Substitutions in a nanobody against a Myxococcota DUF3540 protein

The most distinctive residue of this site was a lysine, set on a strand between an arginine and a histidine, near a loop with consecutive prolines. It belonged to a DUF3540 domain-containing protein from Myxococcota, whose sequence here may be just one domain. The binder was a 118-residue nanobody. All structures and outcomes below came from comparing computed models, and none was measured.

Target sequence: MSDSSASSEGARGAHLAWAKGGTAELVSLADDAIVLRSTTPAPPGARLEATFEGRAVKIKSHGTHKEADGSFTLKGRLVDANRELRDALARVAQGVG

Starting nanobody: QVQLVESGGGLVQAGGSLRLSCVVSGSISDGYAFGWYRQAPGKQRELVAAIDDDGDKYYVDSVKGRFTISKDNAKKTVYLQMNSLKPEDTADYFCNLHQFDEGYTSVWGQGTQVTVSS

Co-folded model of the target and the binder:
Amino acid sequence: MSDSSASSEGARGAHLAWAKGGTAELVSLADDAIVLRSTTPAPPGARLEATFEGRAVKIKSHGTHKEADGSFTLKGRLVDANRELRDALARVAQGVG
Amino acid sequence: QVQLVESGGGLVQAGGSLRLSCVVSGSISDGYAFGWYRQAPGKQRELVAAIDDDGDKYYVDSVKGRFTISKDNAKKTVYLQMNSLKPEDTADYFCNLHQFDEGYTSVWGQGTQVTVSS
């Protein structure tokens, strides 16, 4: 009868795992414009690879801003995302909010 | 080995214009981005504008509409046109190259000083 759903109320883990290490949480997605809260920075123009729920994700960085807690807000654009990946990310972004 | 040399800095009155140039020597592989960064005394270096090998341009909000980044591949030169300059734009300006293939590298120029007087 243990119910663990209460430990994650309102939040569905929208975690991306960077290929080079570290993670990011999805903040928003509008069309191809993606905003992430990342454990690592990325310069503008960097082509980033990640995994989201077993799917490959490619992002071109538009740069990061360091936050007071040491994390980074990364703005970027999805690259070569198919419809299934876009829908999966969009569903989770709406659920995060 | 890639080297970057900036020029075009100087003293200018508020409202004036300057064009910075960054001449690139050496070979550049596919998968790169150039950036202009600036650093005021006592502050961390911050991005101003960037342009990548696809021609996509990126600007921080404080310079949008006033600064324009461009590149001339034939001359191997990256430009930053700075219009409507403000005293807050006073800083050392640095050209940067990131190369994303053949073992990630980041190259910096020595910088060029821009001083905007009121």
């Amino acid at each position: 009868m243990s119910d663990s759903s209460a430990s994650s109320e309102g939040a569905r883990g929208a975690h991306l795992a960077w290929a080079k290490g570290g993670t990011a949480e999805l903040v928003s997605l509008a069309d191809d414009a993606i905003v992430l809260r990342s454990t690592t920075p990325a310069p503008p123009g960097a082509r980033l690879e990640a995994t989201f729920e077993g799917r490959a994700v490619k992002i071109k960085s538009h740069g990061t801003h360091k936050e007071a807690d040491g994390s980074f807000t990364l703005k970027g654009r999805l690259v070569d995302a198919n419809r299934e990946l876009r829908d999966a990310l969009a569903r989770v972004a709406q659920g995060v909010g | 080995q890639v080297q970057l040399v900036e020029s075009g800095g100087g003293l200018v009155q508020a409202g004036g214009s300057l064009r910075l140039s960054c001449v690139v020597s050496g070979s550049i592989s596919d998968g790169y981005a150039f950036g202009w960064y600036r650093q005021a005394p006592g502050k961390q270096r911050e991005l101003v504008a960037a342009i990548d090998d696809d021609g996509d341009k990126y600007y921080v909000d404080s310079v949008k509409g006033r600064f324009t980044i461009s590149k001339d591949n034939a001359k191997k030169t990256v430009y930053l046109q700075m219009n409507s300059l403000k005293p807050e734009d006073t800083a050392d300006y640095f050209c940067n190259l990131h190369q994303f293939d053949e073992g990630y590298t980041s190259v910096w120029g020595q910088g060029t000083q821009v001083t905007v007087s009121s």

Numbering runs sequentially along each chain and follows no antibody scheme. At the start, the nanobody's CDR2 made salt bridges to that lysine, target Lys60, through Asp52, Asp54 and Asp56, and to target Arg47 through Asp53 and Asp54. Its Leu47, Ala50 and Tyr58 lay against target Pro44, while CDR3 covered target Pro43, Gly45 and Ala46. Each candidate was built from and compared with the best design so far, which I call the working design.

The first candidate had aspartate in place of Tyr58, a CDR2 residue resting against target Pro44 and His62. Relative to the working design, it was predicted to bind worse, and it was dropped. The model could not place it reliably. Trading a broad ring for a small charged group probably removed packing and crowded an already acidic loop with more charge.

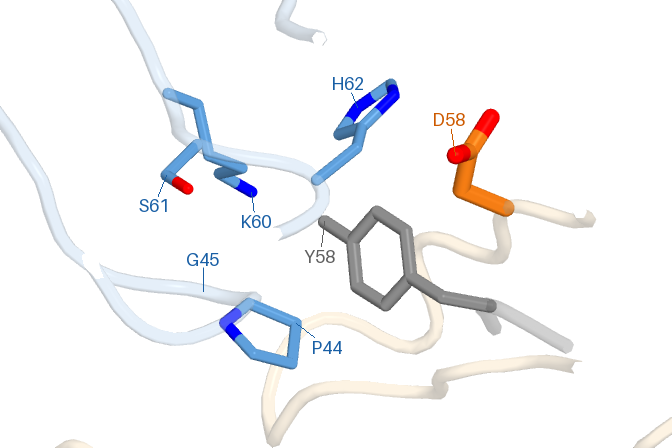
Aspartate in place of Tyr58 near target Pro44 and His62, with the old side chain gray, the new one orange and target residues blue. Here and below, any dashes link polar atoms that lie close in one sampled model; the text follows the consensus of the predictions, so the two can differ.

Next came tryptophan in place of Tyr104, which sat in CDR3 and only grazed target Pro43. The predicted advantage went to the variant, which became the working design. Trp104 contacted target Lys20, Ala42, Pro43, Ala46 and Leu48, although Asp53 lost its salt bridge to target Arg47. The larger ring apparently reached a mostly nonpolar patch that tyrosine had left uncovered.

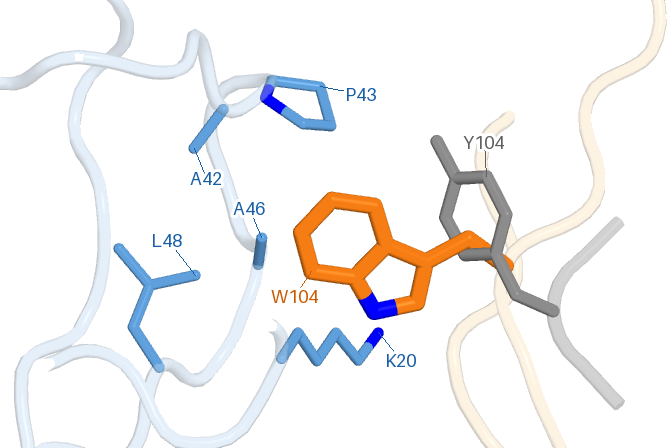
Tryptophan in place of Tyr104, with target Lys20, Ala42, Pro43, Ala46 and Leu48.

Another CDR3 candidate carried asparagine in place of His98, which leaned on target Pro43. The swap was expected to leave an equally good binder, and it was not kept. Asn98 brushed target Pro43 and Pro44, so the histidine ring seemed to add little that a smaller amide could not.

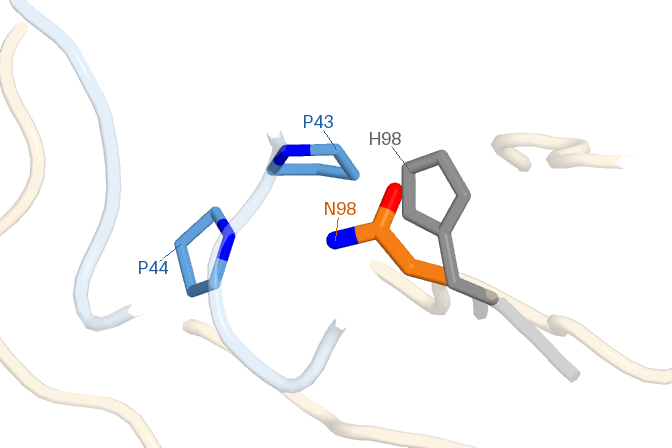
Asparagine in place of His98, beside target Pro43 and Pro44.

In CDR2, alanine was tried in place of Asp56, which by now formed salt bridges with both target Lys60 and Arg77. Put simply, this was predicted to make the nanobody stick far less tightly, and Asp56 stayed. No dependable complex emerged. A methyl group cannot pair with either positive charge, which was the likely cause.

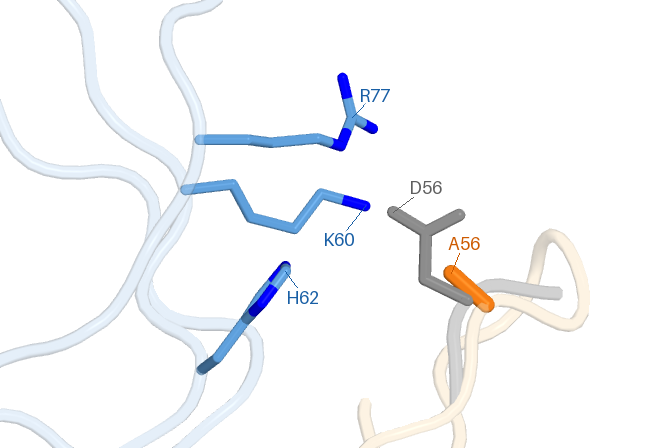
Alanine in place of Asp56, overlaid on the earlier pose near target Lys60 and Arg77.

Glutamine then went in place of Asp53, a CDR2 residue that no longer held any steady contact. The bottom line was essentially unchanged predicted binding, so the working design stood. Gln53 found no lasting partner either, suggesting that this charge was dispensable here.

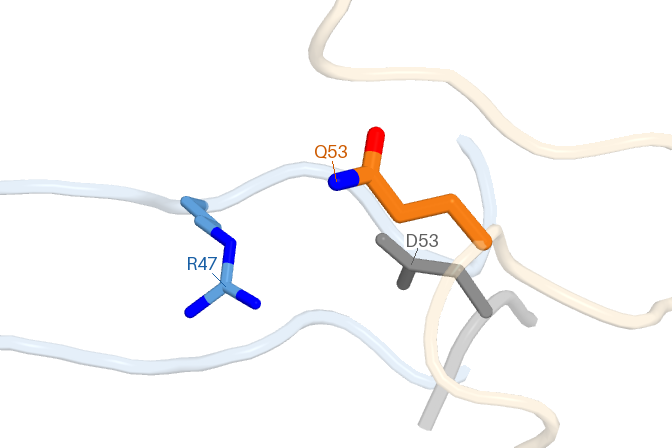
Glutamine in place of Asp53, with target Arg47.

One candidate combined glutamate in place of Asp52, asparagine in place of Asp53, leucine in place of Asp56 and leucine in place of Phe100. Asp52 had paired with target Lys60, Asp56 with target Lys60 and Arg77, and Asp53 with nothing steady, while Phe100 in CDR3 covered target Pro43, Gly45 and Ala46. The complex was predicted to form far less readily, and the set was discarded. Its arrangement was uncertain. Losing the charge at 56 could have been enough, but the four effects could not be separated.

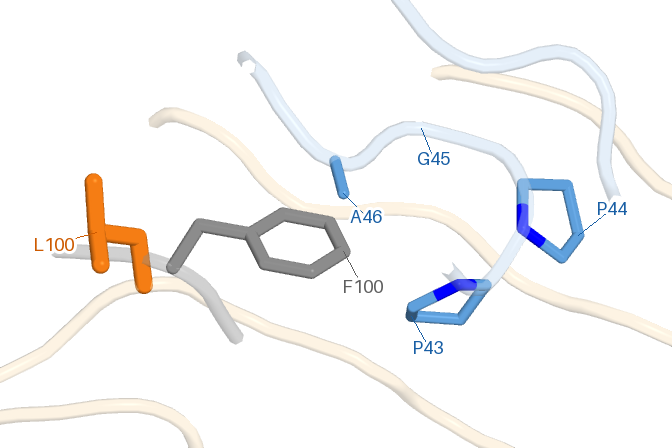
Leucine in place of Phe100, overlaid on the earlier pose near target Pro43, Gly45 and Ala46.

Glutamine in place of Asp56 changed only the residue bridging target Lys60 and Arg77. Compared with the working design, predicted binding was far worse, and the candidate was rejected. The model settled on no clear placement. An amide can hydrogen-bond but has no charge, so together with alanine this suggested that the position needed a carboxylate.

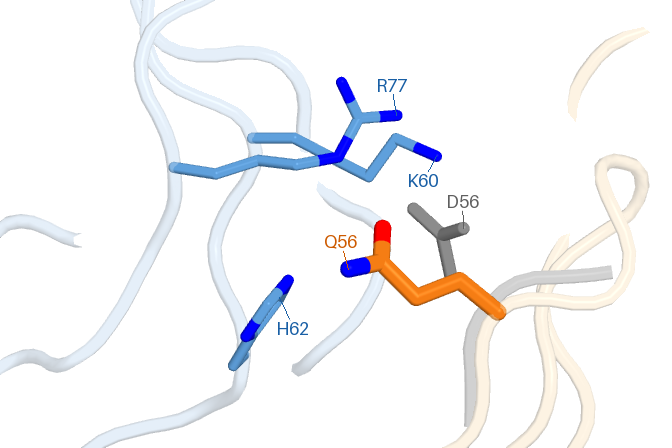
Glutamine in place of Asp56, overlaid on the earlier pose near target Lys60 and Arg77.

Valine in place of Asp52 came with glutamate in place of Phe100, altering a partner of target Lys60 and the ring over target Pro43, Gly45 and Ala46. The working design held a large predicted advantage and was retained. With no trustworthy structure for the variant, I could only infer a double mismatch: a nonpolar group facing a charge, and a charge facing a nonpolar surface.

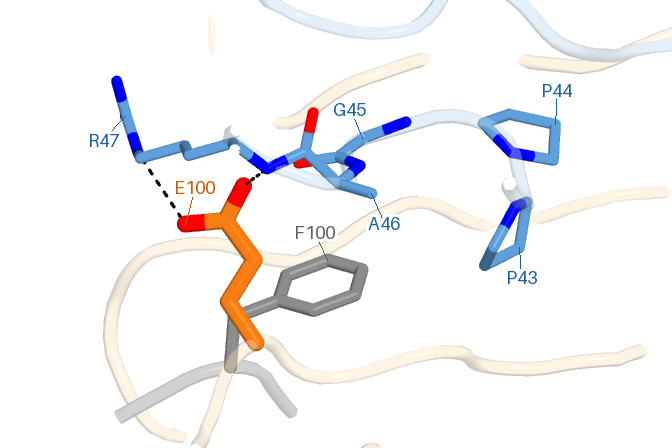
Glutamate in place of Phe100, near target Pro43, Gly45 and Ala46.

The following candidate had isoleucine in place of Asp52 and phenylalanine in place of Tyr58, residues that met target Lys60 and His62 respectively. These swaps were expected to leave a much weaker binder, and neither was kept. The docking was unreliable. Phenylalanine removes only a hydroxyl, so the lost salt bridge seemed the likelier, though unproven, cause.

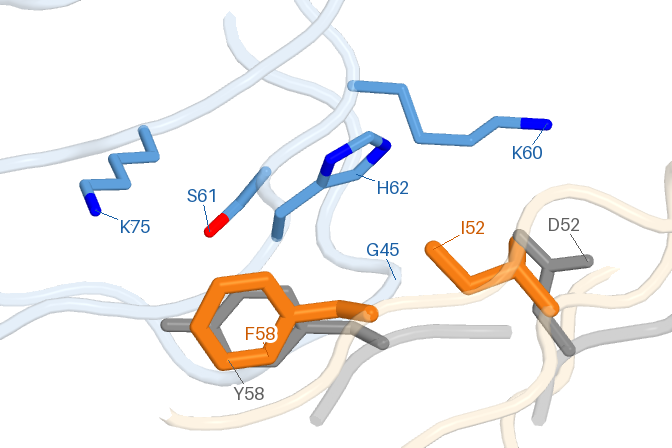
Isoleucine in place of Asp52 and phenylalanine in place of Tyr58, near target Lys60 and His62.

Isoleucine in place of Ala33 was paired with glutamate in place of Asp52. Ala33, in CDR1, lightly touched target Pro44 and Gly45, and Asp52 bridged to target Lys60. The nanobody was predicted to stick much less tightly, and both were dropped. No convincing complex appeared. Since the charge was preserved, added bulk at either position may have been the problem.

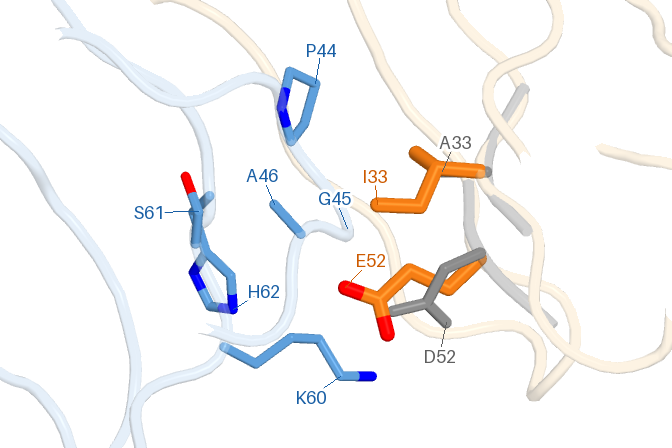
Isoleucine in place of Ala33 and glutamate in place of Asp52, overlaid on the earlier pose near target Pro44, Gly45 and Lys60.

Proline in place of Ala33 changed that same light contact with target Pro44 and Gly45. The result was poorer predicted binding, so alanine stayed. Pro33 pressed more fully against both residues and Asp52 reached target Gly45, but Phe100 left target Pro43, Gly45 and Ala46 for target Lys20. The local gain apparently cost CDR3 its seat.

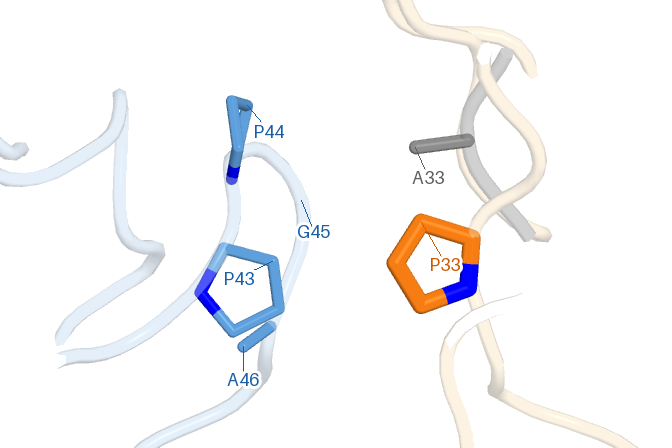
Proline in place of Ala33, beside target Pro44 and Gly45.

Serine in place of Ala33, at the edge of target Pro44 and Gly45, came with glutamate in place of Asp56, the partner of target Lys60 and Arg77. The modelled complex formed more readily, and this became the working design. Ser33 hydrogen-bonded to the backbone of target Pro44, while Glu56 kept both salt bridges. A small hydroxyl and a longer acid each looked well suited, but neither was tested alone.

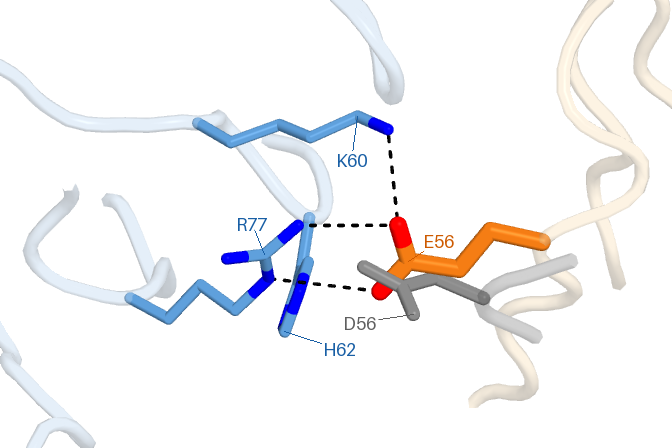
Glutamate in place of Asp56, with target Lys60, His62 and Arg77.

Histidine in place of Phe100 altered the ring lying over target Pro43, Gly45 and Ala46. Against the new working design it was predicted to bind worse, and it was set aside. His100 kept target Gly45 and Ala46 but lost Pro43. A more polar side chain probably suited this nonpolar stretch less well.

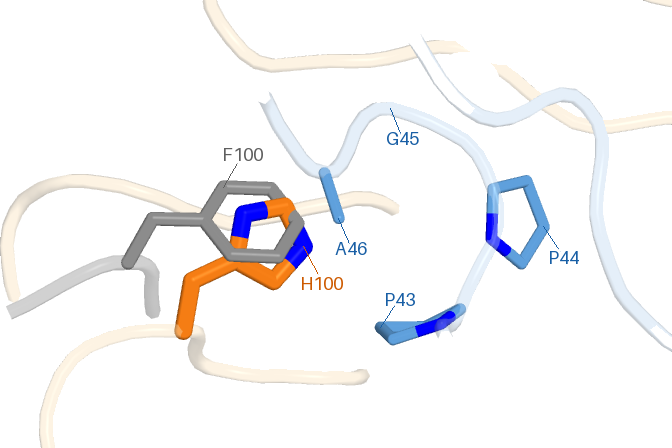
Histidine in place of Phe100, near target Pro43, Gly45 and Ala46.

Asparagine in place of His98, still a neighbour of target Pro43, was then tried in the updated background. The predicted advantage lay with the variant, and it was carried forward. Asn98 rested against target Pro43, and framework Glu46 gained a hydrogen bond to target His65. The local contacts did not explain why an earlier tie became a gain, though the complex may have settled slightly differently.

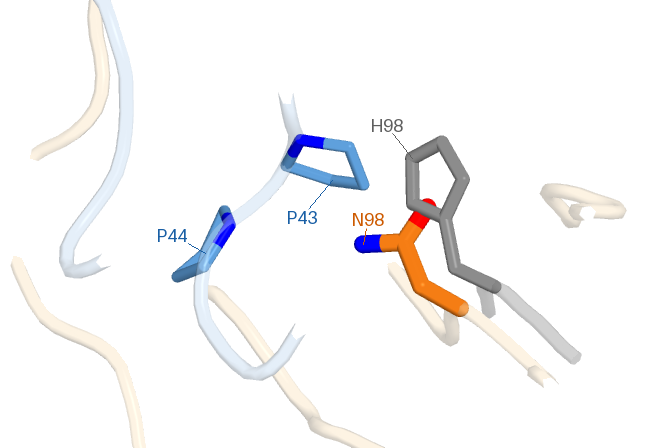
Asparagine in place of His98 in the updated background, with target Pro43 and Pro44.

In CDR1, glutamine went in place of Gly31, which had no steady contact. This was expected to leave an equally good binder, and it was not adopted. Gln31 just reached target Arg47, presumably too lightly to matter.

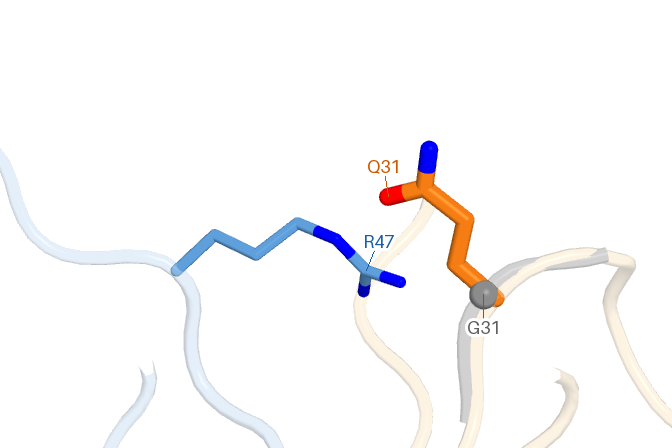
Glutamine in place of Gly31, near target Arg47.

A broader candidate had glutamine in place of Gly31, proline in place of Tyr58, leucine in place of Phe100 and glycine in place of Asp101. Tyr58 had touched target His62 and Phe100 target Pro43, Gly45 and Ala46, while the other two lacked steady partners. Together they were predicted to make the nanobody stick more tightly, and all four entered the working design.

Pro58 and Leu100 preserved their predecessors' contacts, Gln31 lay against target Arg47, and Gly101 made no steady contact. Asp52 gained target Gly45, while Glu46 lost its bond to target His65. No single substitution could be credited, but positions 58 and 100 apparently could do their packing without aromatic rings.

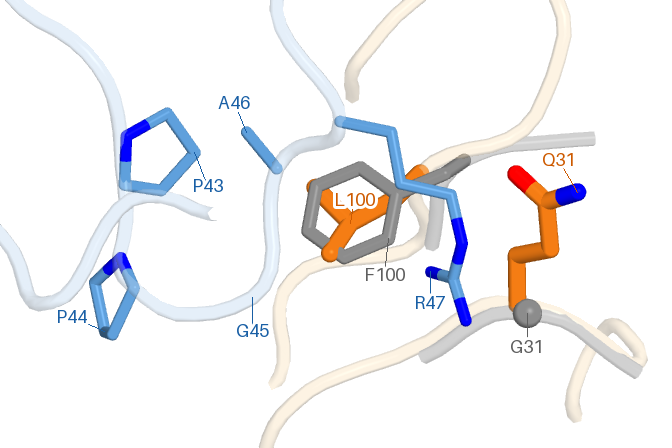
Leucine in place of Phe100 and glutamine in place of Gly31, with target Pro43, Gly45, Ala46 and Arg47.

Aspartate in place of Ser33 and valine in place of Leu100 changed the hydrogen bond to target Pro44 and the cover over target Pro43, Gly45 and Ala46. The bottom line was far poorer predicted binding, and both were rejected. The model gave no secure placement. Aspartate would normally be unable to donate to a backbone carbonyl, and valine may have been too short, so either could have contributed.

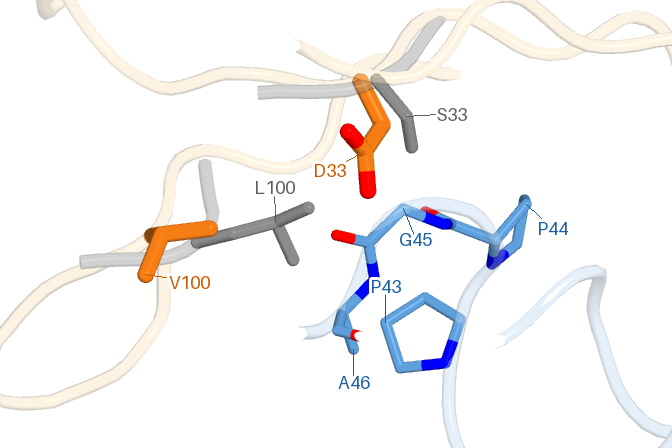
Aspartate in place of Ser33 and valine in place of Leu100, overlaid on the earlier pose near target Pro43, Pro44 and Gly45.

Arginine in place of Ser33 changed only the residue bonded to the backbone of target Pro44. The complex was predicted to form far less readily, so serine stayed. Arg33 lay against target Pro44 and Gly45 but brought its positive charge close to target Lys60. Asn98 gained a backbone hydrogen bond to target Pro44, yet Gln31 lost target Arg47, Leu47 lost target Pro44, and framework Gln44 lost a hydrogen bond to the backbone of target Lys66. Repulsion and bulk probably shifted the whole interface.

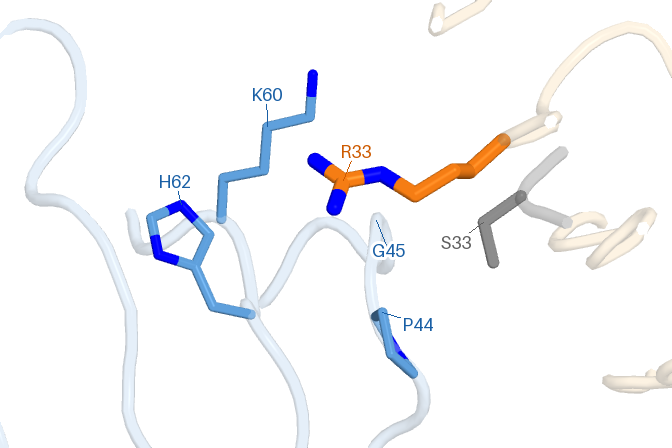
Arginine in place of Ser33, with target Pro44, Gly45 and Lys60.

Tryptophan in place of Asp52 was combined with tyrosine in place of Glu56. Both acids bridged to target Lys60; Asp52 also touched target Gly45, while Glu56 bridged to target Arg77 and both touched and hydrogen-bonded to target His62. Relative to the working design, predicted binding was far worse, and the pair was discarded. No credible complex was found, plausibly because bulky neutral rings could not replace those charge pairs.

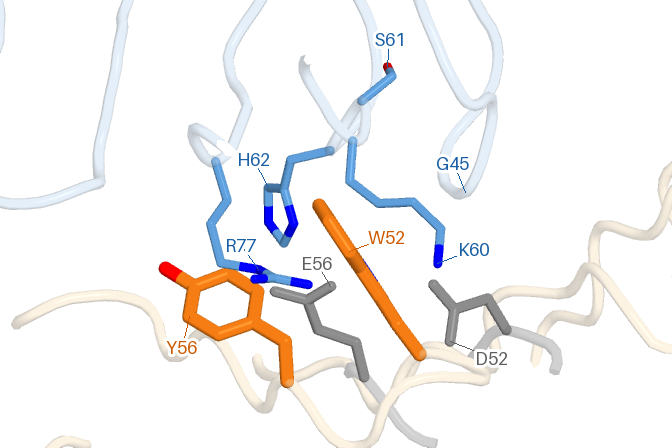
Tryptophan in place of Asp52 and tyrosine in place of Glu56, near target Lys60, His62 and Arg77.

The best design overall was therefore the one that took Gln31, Pro58, Leu100 and Gly101 together, on top of Trp104, Ser33, Glu56 and Asn98. It was predicted to bind far better than the start, with a confidently modelled interface in which Asp53 again paired with target Arg47.

Final nanobody: QVQLVESGGGLVQAGGSLRLSCVVSGSISDQYSFGWYRQAPGKQRELVAAIDDDGEKPYVDSVKGRFTISKDNAKKTVYLQMNSLKPEDTADYFCNLNQLGEGWTSVWGQGTQVTVSS

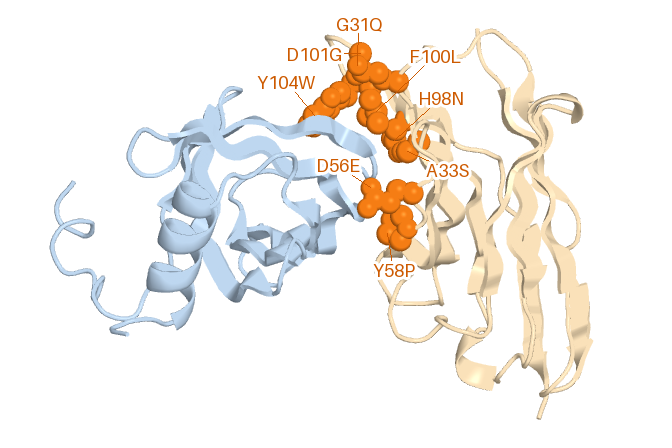
The whole final complex, with the target pale blue, the nanobody pale orange and side chains that differ from the start as orange spheres.

For this target, the predictions favored an acidic CDR2 facing target Lys60, Arg47 and Arg77. The clearest requirement was aspartate or glutamate at nanobody position 56. Asp52 looked worth keeping, since every candidate replacing it fared far worse, although always alongside other substitutions. Asp54 bridged target Arg47 and Lys60 but was never varied, whereas position 53 tolerated glutamine.

Around target Pro43 to Ala46, the predictions favored nonpolar cover from tryptophan at 104 and leucine or phenylalanine at 100, supported by the unchanged Leu47 and Ala50. They also favored a small side chain at 33, with serine able to bond to the target backbone, and asparagine at 98 in the later background. Tyrosine or proline at 58 served against target His62. The things to avoid were a neutral residue at 56, aspartate at 58, polar replacements at 100, and proline or arginine at 33.